The target is a methyltransferase FkbM domain-containing protein from Hyphomicrobiales, possibly a single domain of it. Its site combines a largely hydrophobic helical surface with an exposed strand edge and several arginines.

Target sequence: MGIGAQSPFYRRALYRFFKSIYFRRTARTDDRVFAAYVSPSSSLSVLDVRKSLVDPVHERFIREWVEADTVVWDIGANLGLFALPAALMVRTGRVYAFEADLEPACNLMRSLRLNQNRTLKLSVMSVAISNEDAAANFQISKFSRALNKLEAIGKLRETFVVPEETRPVPTTRIDTLARSLAAPTVLKIDMEGAEMMVLHGGEQTIAMARPNILIECQSELQDSMAAFFQKHRYVLLDGEAKGRSPLQRPAWNTVAIPNEKLAVAPS

Starting minibinder, 75 residues: MLDISREELQRLFDRRLDRFYEMAENAVVVSQDKMEPDEDDLFNENAGAIEMPDFIERFKTFKDEVMARYDELNA

Predicted complex (target, then binder):
């Protein structure tokens, strides 16, 4: 790992250069192909064409847990790099992508209009999924929109990262939306520290619909997240590890599977 | 606050430039203002593409500006 990869000075320069520049890339997962507009302002990793746009953790999760009839809720969808490959797998199911930041949300909608993607069953909603039906302040990073988060979670990290703006966004709960939308059978949650707010706002839906869940867990959330999943009888697996050894505490990338589903592997 | 030497900064920019030559075969560079085109642009997926030589020249110019700013901050 090069010391320059951690240089705030170099990273800020790159973000400034790419502020108005997008890349249209074709990507694949297994034998299927999608296209996406991606911006280095969301993640500099999109500049490395030798790497797949699809995170290996996401690709494995989709391969193992997303089926033709799955209803996927992608919470914190950003540019759709999970939602788009998930949408390649569904036929009678569908994908709902939720992204509070208008810019990546609009960009995902532009990607859906690409000829490669026109038949995908993917809908985009620009709203913050949280623990309340209201409005909340949302911090927009000056340099990387992948760092955006709800103000209630805390200020943006790092001495060299400052918010470009703070603006109100509408918030809603999974439990509220599940009254109108098809209930999830898969949830993907990446909300930069707001993951427990999302889980609490969806507690009834999680209890009743029993979705398979891919969720990021920062170290400060480990105890509360473990308690939540224990209460609802979920098994925690390490999303980055091969195999299905149960965890007692969430990993950075946690796969949470309802107990009753993990024991049912036909052979 | 300068967290990198001039030599390392130069190497990072040069390495990034080499990556852009690799990119020309795998990606299309698009200006953001062209991603919301009028009706004619919506039917042409290549509308708004930036020619790779022009993109590379823009990056080289930007690199020179950053290196000059770096030198001012280190003066």

The binder's two helices lie against target residues including Phe9, Tyr10, Leu14, Phe17, Phe18 and Leu47. A short binder strand pairs with the backbone of target Tyr22 and Arg24, and the following loop reaches target Arg110 and Asn115. All structures and outcomes here are computational estimates, and none has been measured. Each step edits the baseline, the best design up to that point, and is compared with it.

## Step 1: Val30 and Phe55

Changing Val30 to Asn and Phe55 to Met ranks worse, so the starting design remains the baseline. In the binder strand, position 30 loses its backbone hydrogen bond to target Tyr22. In the second helix, Met55 keeps target Phe17 but trades Phe18 and Ile21 for Phe23, and the binder shifts. Asparagine suits strands less well than valine, which may loosen the pairing, but either edit could be responsible.

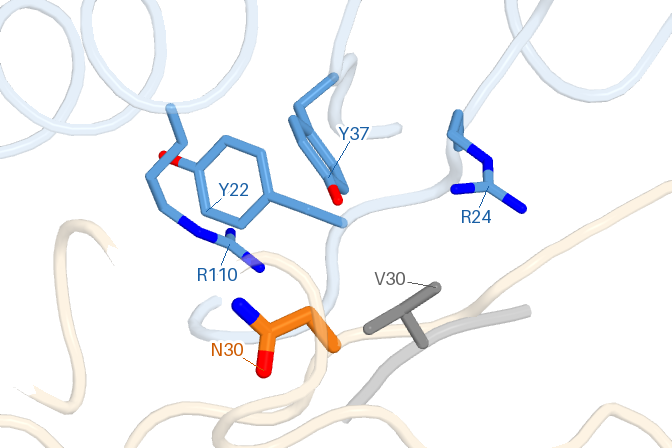
Val30 to Asn beside target Tyr22, Arg24, Tyr37 and Arg110, with the old side chain gray, the new one orange and target residues blue. In every panel, a dashed line is a polar contact in that particular model; the description keeps to bonds found in a majority of the models.

## Step 2: Leu9

With Leu9 to Ala, computed binding holds steady, and the baseline stays. Leucine in the first helix rests against target Phe9 and Tyr10, whereas alanine only grazes Phe9. New contacts from binder Ile4 to target Phe9 and from binder Phe13 to target Ala13 may offset the loss.

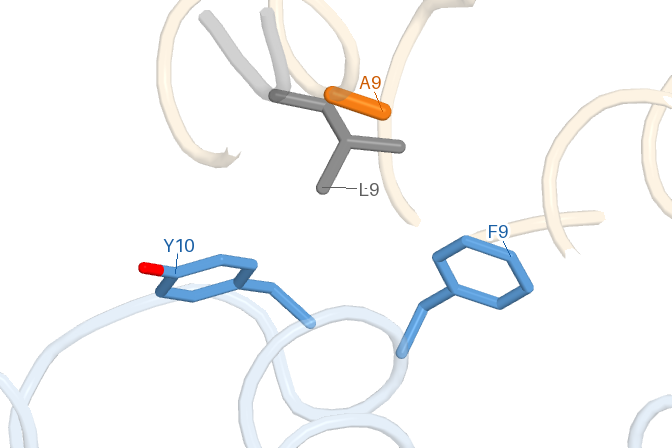
Leu9 to Ala with target Phe9 and Tyr10.

## Step 3: Phe62

Phe62 to Leu ranks about the same and is not kept. This second-helix position lets go of target Ala13 but still meets Phe17, suggesting that a smaller hydrophobic side chain is enough here.

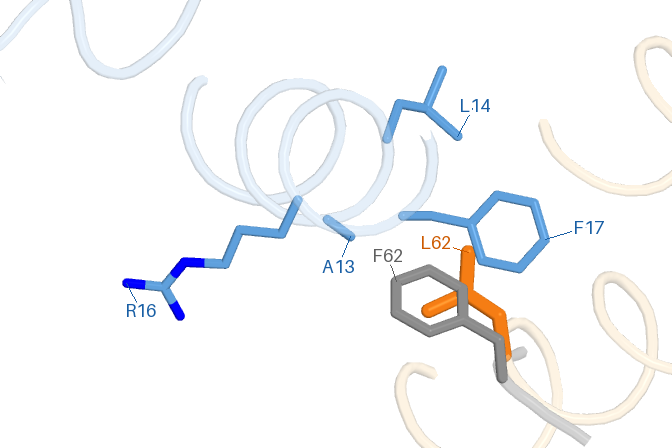
Phe62 to Leu near target Ala13, Leu14, Arg16 and Phe17.

## Step 4: Phe59

The modelled interface deteriorates sharply with Phe59 to Ile, and the edit is dropped. From the second helix, phenylalanine spans target Leu14 and Phe17, while isoleucine reaches only Phe17. Binder Phe55 also loses target Phe18, and binder Glu45 loses target Leu114 and its hydrogen bond to the Asn115 backbone. The shorter, branched side chain probably fills this hydrophobic patch poorly, unsettling contacts farther away.

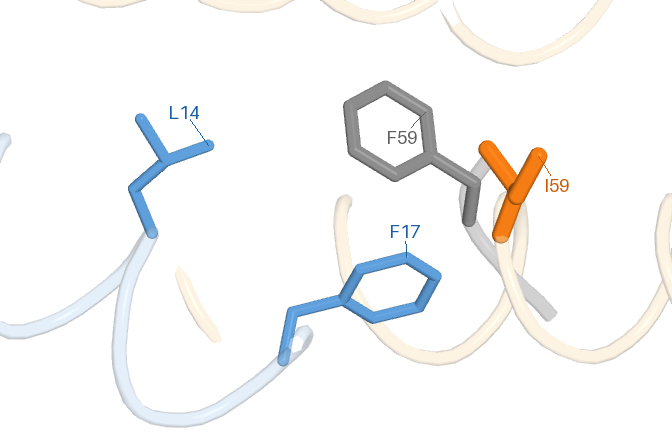
Phe59 to Ile with target Leu14 and Phe17.

## Step 5: Asp3 and Ile4

Asp3 to His with Ile4 to Thr makes little difference to the ranking, and neither is retained. In the binder's opening loop, His3 gives up the aspartate's contacts with target Ser7, Pro8 and Phe9. Thr4 stays against target Ser7 and adds a hydrogen bond to it, perhaps replacing the one Asp3 supplies.

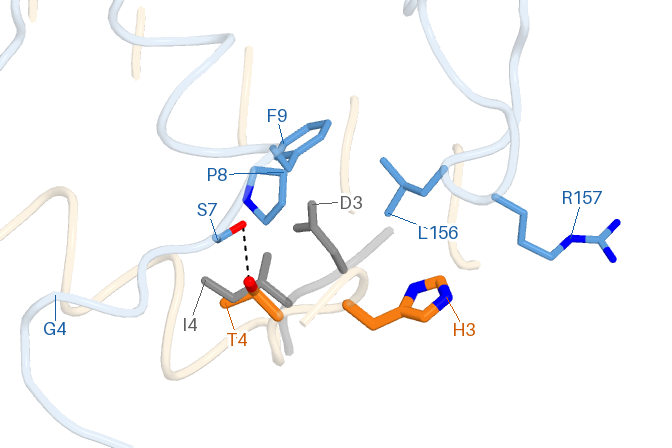
Asp3 to His and Ile4 to Thr among target Gly4, Ser7, Pro8, Phe9, Leu156 and Arg157.

## Step 6: Glu8

Glu8 to Arg is computed to be neutral, leaving the baseline in place. The first-helix glutamate only brushes target Ile3, while arginine forms a hydrogen bond to target Gln6. Tolerance of a charge reversal suggests a peripheral position.

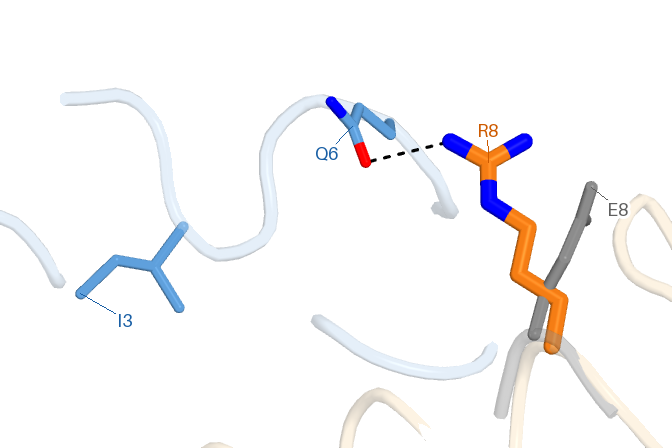
Glu8 to Arg beside target Ile3 and Gln6.

## Step 7: Glu36

Shortening Glu36 to Asp leaves computed binding about level, and the edit is set aside. This loop residue no longer lies against target Arg110 but keeps the salt bridge to it. The extra methylene of glutamate appears to add little.

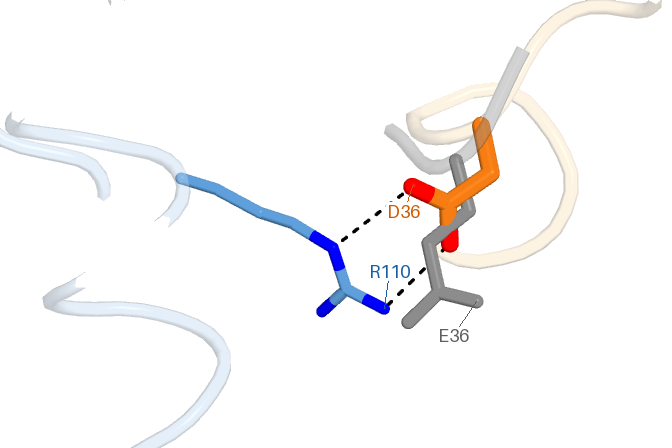
Glu36 to Asp with target Arg110.

## Step 8: Val28 and Arg58

Val28 to Glu together with Arg58 to Val is computed to be unfavorable, and both are discarded. In the strand, Glu28 keeps the backbone hydrogen bond to target Arg24 and replaces valine's packing with a salt bridge. In the second helix, Val58 touches target Phe17 as arginine does. The binder shifts, however, and its Met35 leaves target Tyr37. The new charge pair is not enough to carry the combination, and the cost cannot be assigned to either edit.

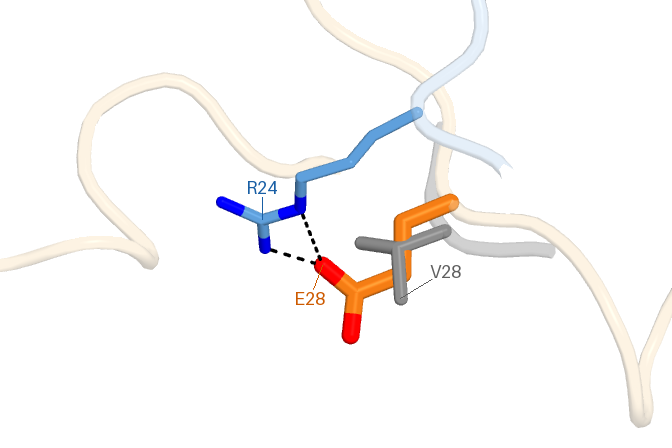
Val28 to Glu beside target Arg24.

## Step 9: Val28 and Asn46

The ranking hardly moves with Val28 to Asp and Asn46 to Asp, so the baseline stands. Asp28 loses both the packing and the backbone hydrogen bond with target Arg24. Meanwhile, binder loop position 46 exchanges a hydrogen bond to that arginine for a salt bridge, and binder Val30 settles against it. These gains and losses may cancel.

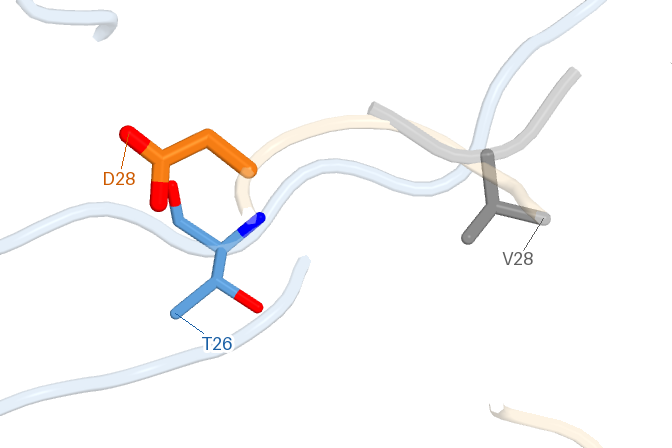
Val28 to Asp near target Thr26, with the old binder overlaid on the new pose.

## Step 10: Asn26

Asn26 to His ranks better and becomes the baseline. Both side chains sit against target Val49 from the loop before the binder strand. Elsewhere, binder Ile4, Ala27 and Phe62 gain contacts with target Phe9, Phe23 and Arg16, respectively, while some packing at target Tyr22 and Asn115 disappears. The histidine ring may offer Val49 a broader surface, though the contacts do not clearly explain the gain.

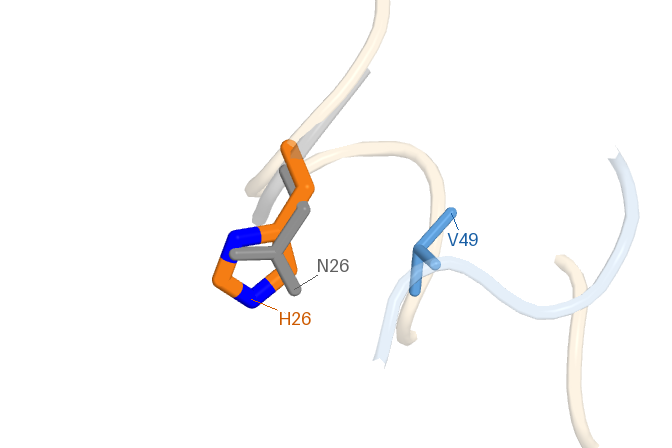
Asn26 to His with target Val49.

## Step 11: Leu12 and Arg19

With Leu12 to Phe and Arg19 to Gln, computed binding goes up, and both join His26 in the baseline. Both lie in the first helix. Where leucine meets target Tyr10, the larger Phe12 reaches target Leu14, Leu44 and Leu150. Gln19 removes a positive charge close to target Arg50 and rests on target Leu47. The binder repositions, with its Asp3 leaving target Ser7 and Pro8 to hydrogen-bond with Tyr10. Fuller hydrophobic burial and reduced repulsion are both plausible causes, but this step cannot separate them.

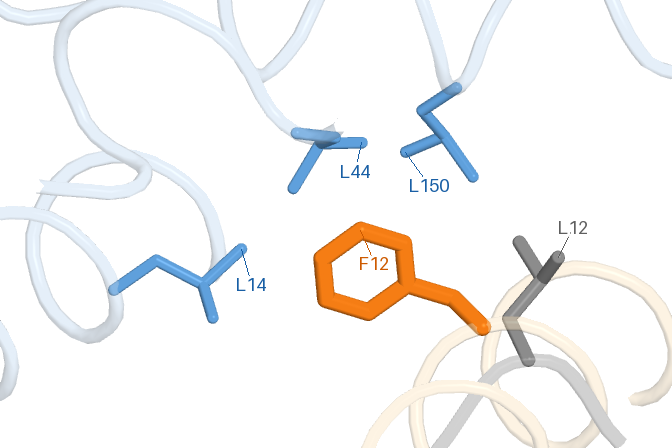
Leu12 to Phe among target Leu14, Leu44 and Leu150, with the old binder overlaid on the new pose.

## Step 12: Ala27 and Val28

Computed binding goes down with Ala27 to Pro and Val28 to Pro, and neither is kept. At the entrance to the strand, position 27 loses its faint contact with target Arg24 and Arg25. Pro28 has no amide hydrogen to donate, and the backbone bond to target Arg24 disappears. Step 9 tolerates that loss, but here the disruption spreads: binder Val29 loses target Phe23, and binder Val30 loses its backbone bond to target Tyr22. This wider unpairing is the likely cost.

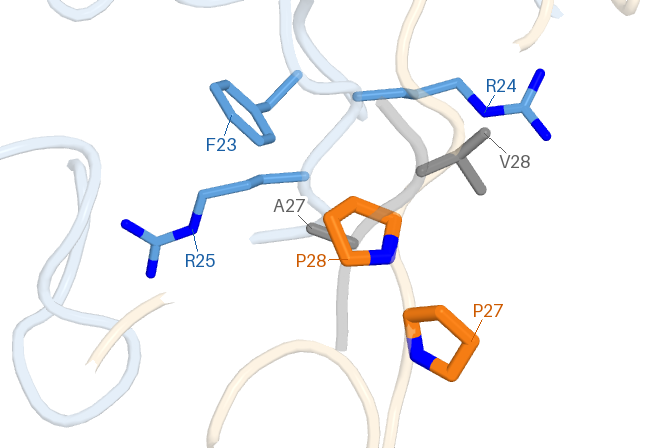
Ala27 to Pro and Val28 to Pro beside target Phe23, Arg24 and Arg25.

## Step 13: Asp3 and Phe62

Asp3 to Ile combined with Phe62 to Trp ranks worse, and the baseline is unchanged. In this baseline, Asp3 has a hydrogen bond to target Tyr10 and a salt bridge to target Arg11, both lost with isoleucine. Trp62 meets the same target residues as phenylalanine, Ala13, Leu14 and Phe17, but neighboring binder Phe59 loses target Phe18. Asp3 may matter more in this pose than in step 5, or the bulkier ring may disturb nearby packing.

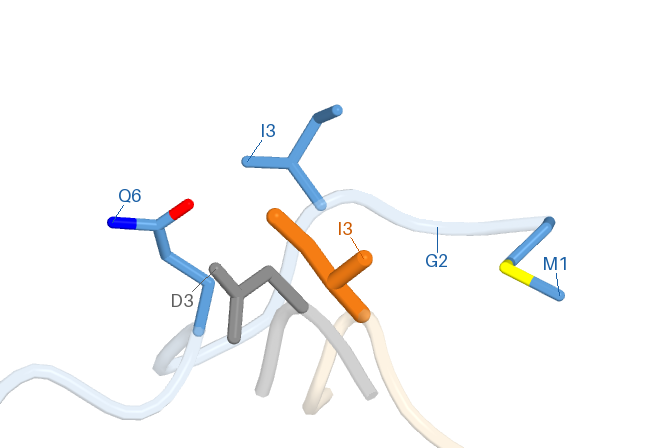
Asp3 to Ile near target Met1, Gly2, Ile3 and Gln6, with the old binder overlaid on the new pose.

## Step 14: Phe55

Phe55 to Leu is computed to be unfavorable and is dropped. Leucine still touches target Phe17, Ile21 and Phe23, so its partners alone do not explain the result. Farther off, binder Glu22 loses packing with target Arg50, and binder Phe43 leaves target Arg113 and Leu114. A ring may seat the binder better in this aromatic patch, which would also fit the outcome with methionine in step 1.

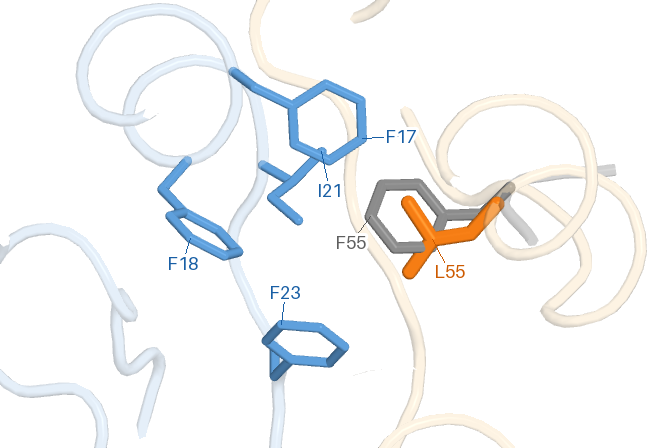
Phe55 to Leu among target Phe17, Phe18, Ile21 and Phe23.

## Step 15: Glu8

Glu8 to Gln ranks level with the baseline and is not adopted. Glutamate has no stable target partner here, while glutamine touches target Gly154. As with arginine in step 6, an added contact from this position seems to count for little.

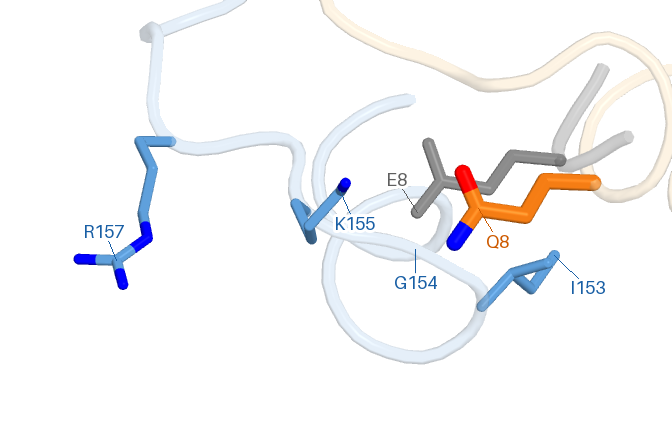
Glu8 to Gln near target Ile153, Gly154, Lys155 and Arg157.

## Step 16: Phe62

On the current baseline, Phe62 to Leu leaves computed binding essentially unchanged, and phenylalanine stays. Leucine gives up target Ala13 and Leu14 but holds Phe17, which binder Arg58 now also touches. As in step 3, covering target Phe17 appears sufficient at this position.

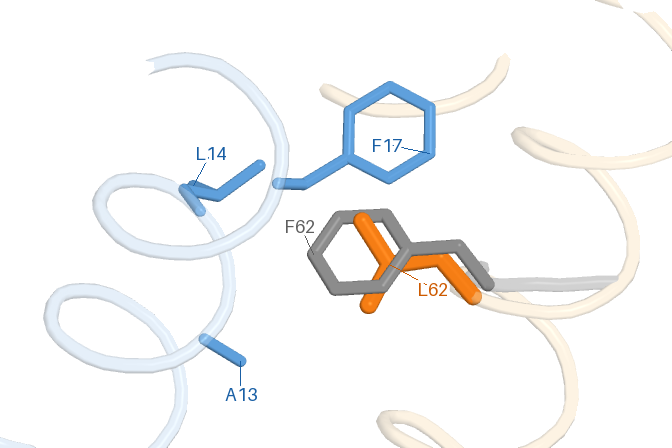
Phe62 to Leu with target Ala13, Leu14 and Phe17.

## Final design and what the target favors

The best design is the baseline from step 11, carrying Leu12 to Phe, Arg19 to Gln and Asn26 to His. It ranks far better than the start, and its interface is predicted with confidence.

Final sequence: MLDISREELQRFFDRRLDQFYEMAEHAVVVSQDKMEPDEDDLFNENAGAIEMPDFIERFKTFKDEVMARYDELNA

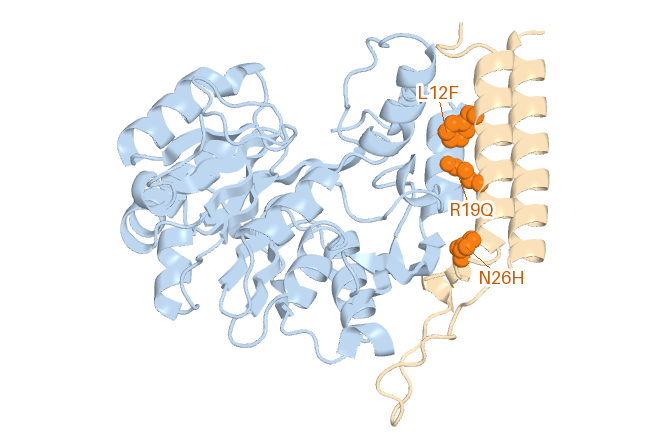
The whole final complex, with the target pale blue, the binder pale orange and side chains that differ from the start as orange spheres.

The predictions favor a binder that covers the target's hydrophobic surface with well-placed rings. The clearest cases are binder Phe59, against target Phe17 and Phe18, and binder Phe55, against target Phe17, Ile21 and Phe23. They also favor histidine at binder position 26, beside target Val49, and the combination of Phe12 in the target's leucine cluster with neutral Gln19 at target Leu47. Binder positions 28 to 30 appear best served by strand-forming residues such as valine that keep the backbone paired with target Tyr22 and Arg24.

The models allow more freedom elsewhere in the binder: leucine at 62, arginine or glutamine at 8 and, in the starting design, alanine at 9 or aspartate at 36. They argue against smaller aliphatic side chains at 55 and 59 and a pair of prolines at the strand entrance. More tentatively, because the evidence comes from paired edits, they disfavor asparagine at 30, a positive charge near target Arg50, and removing binder Asp3 once it engages target Tyr10 and Arg11.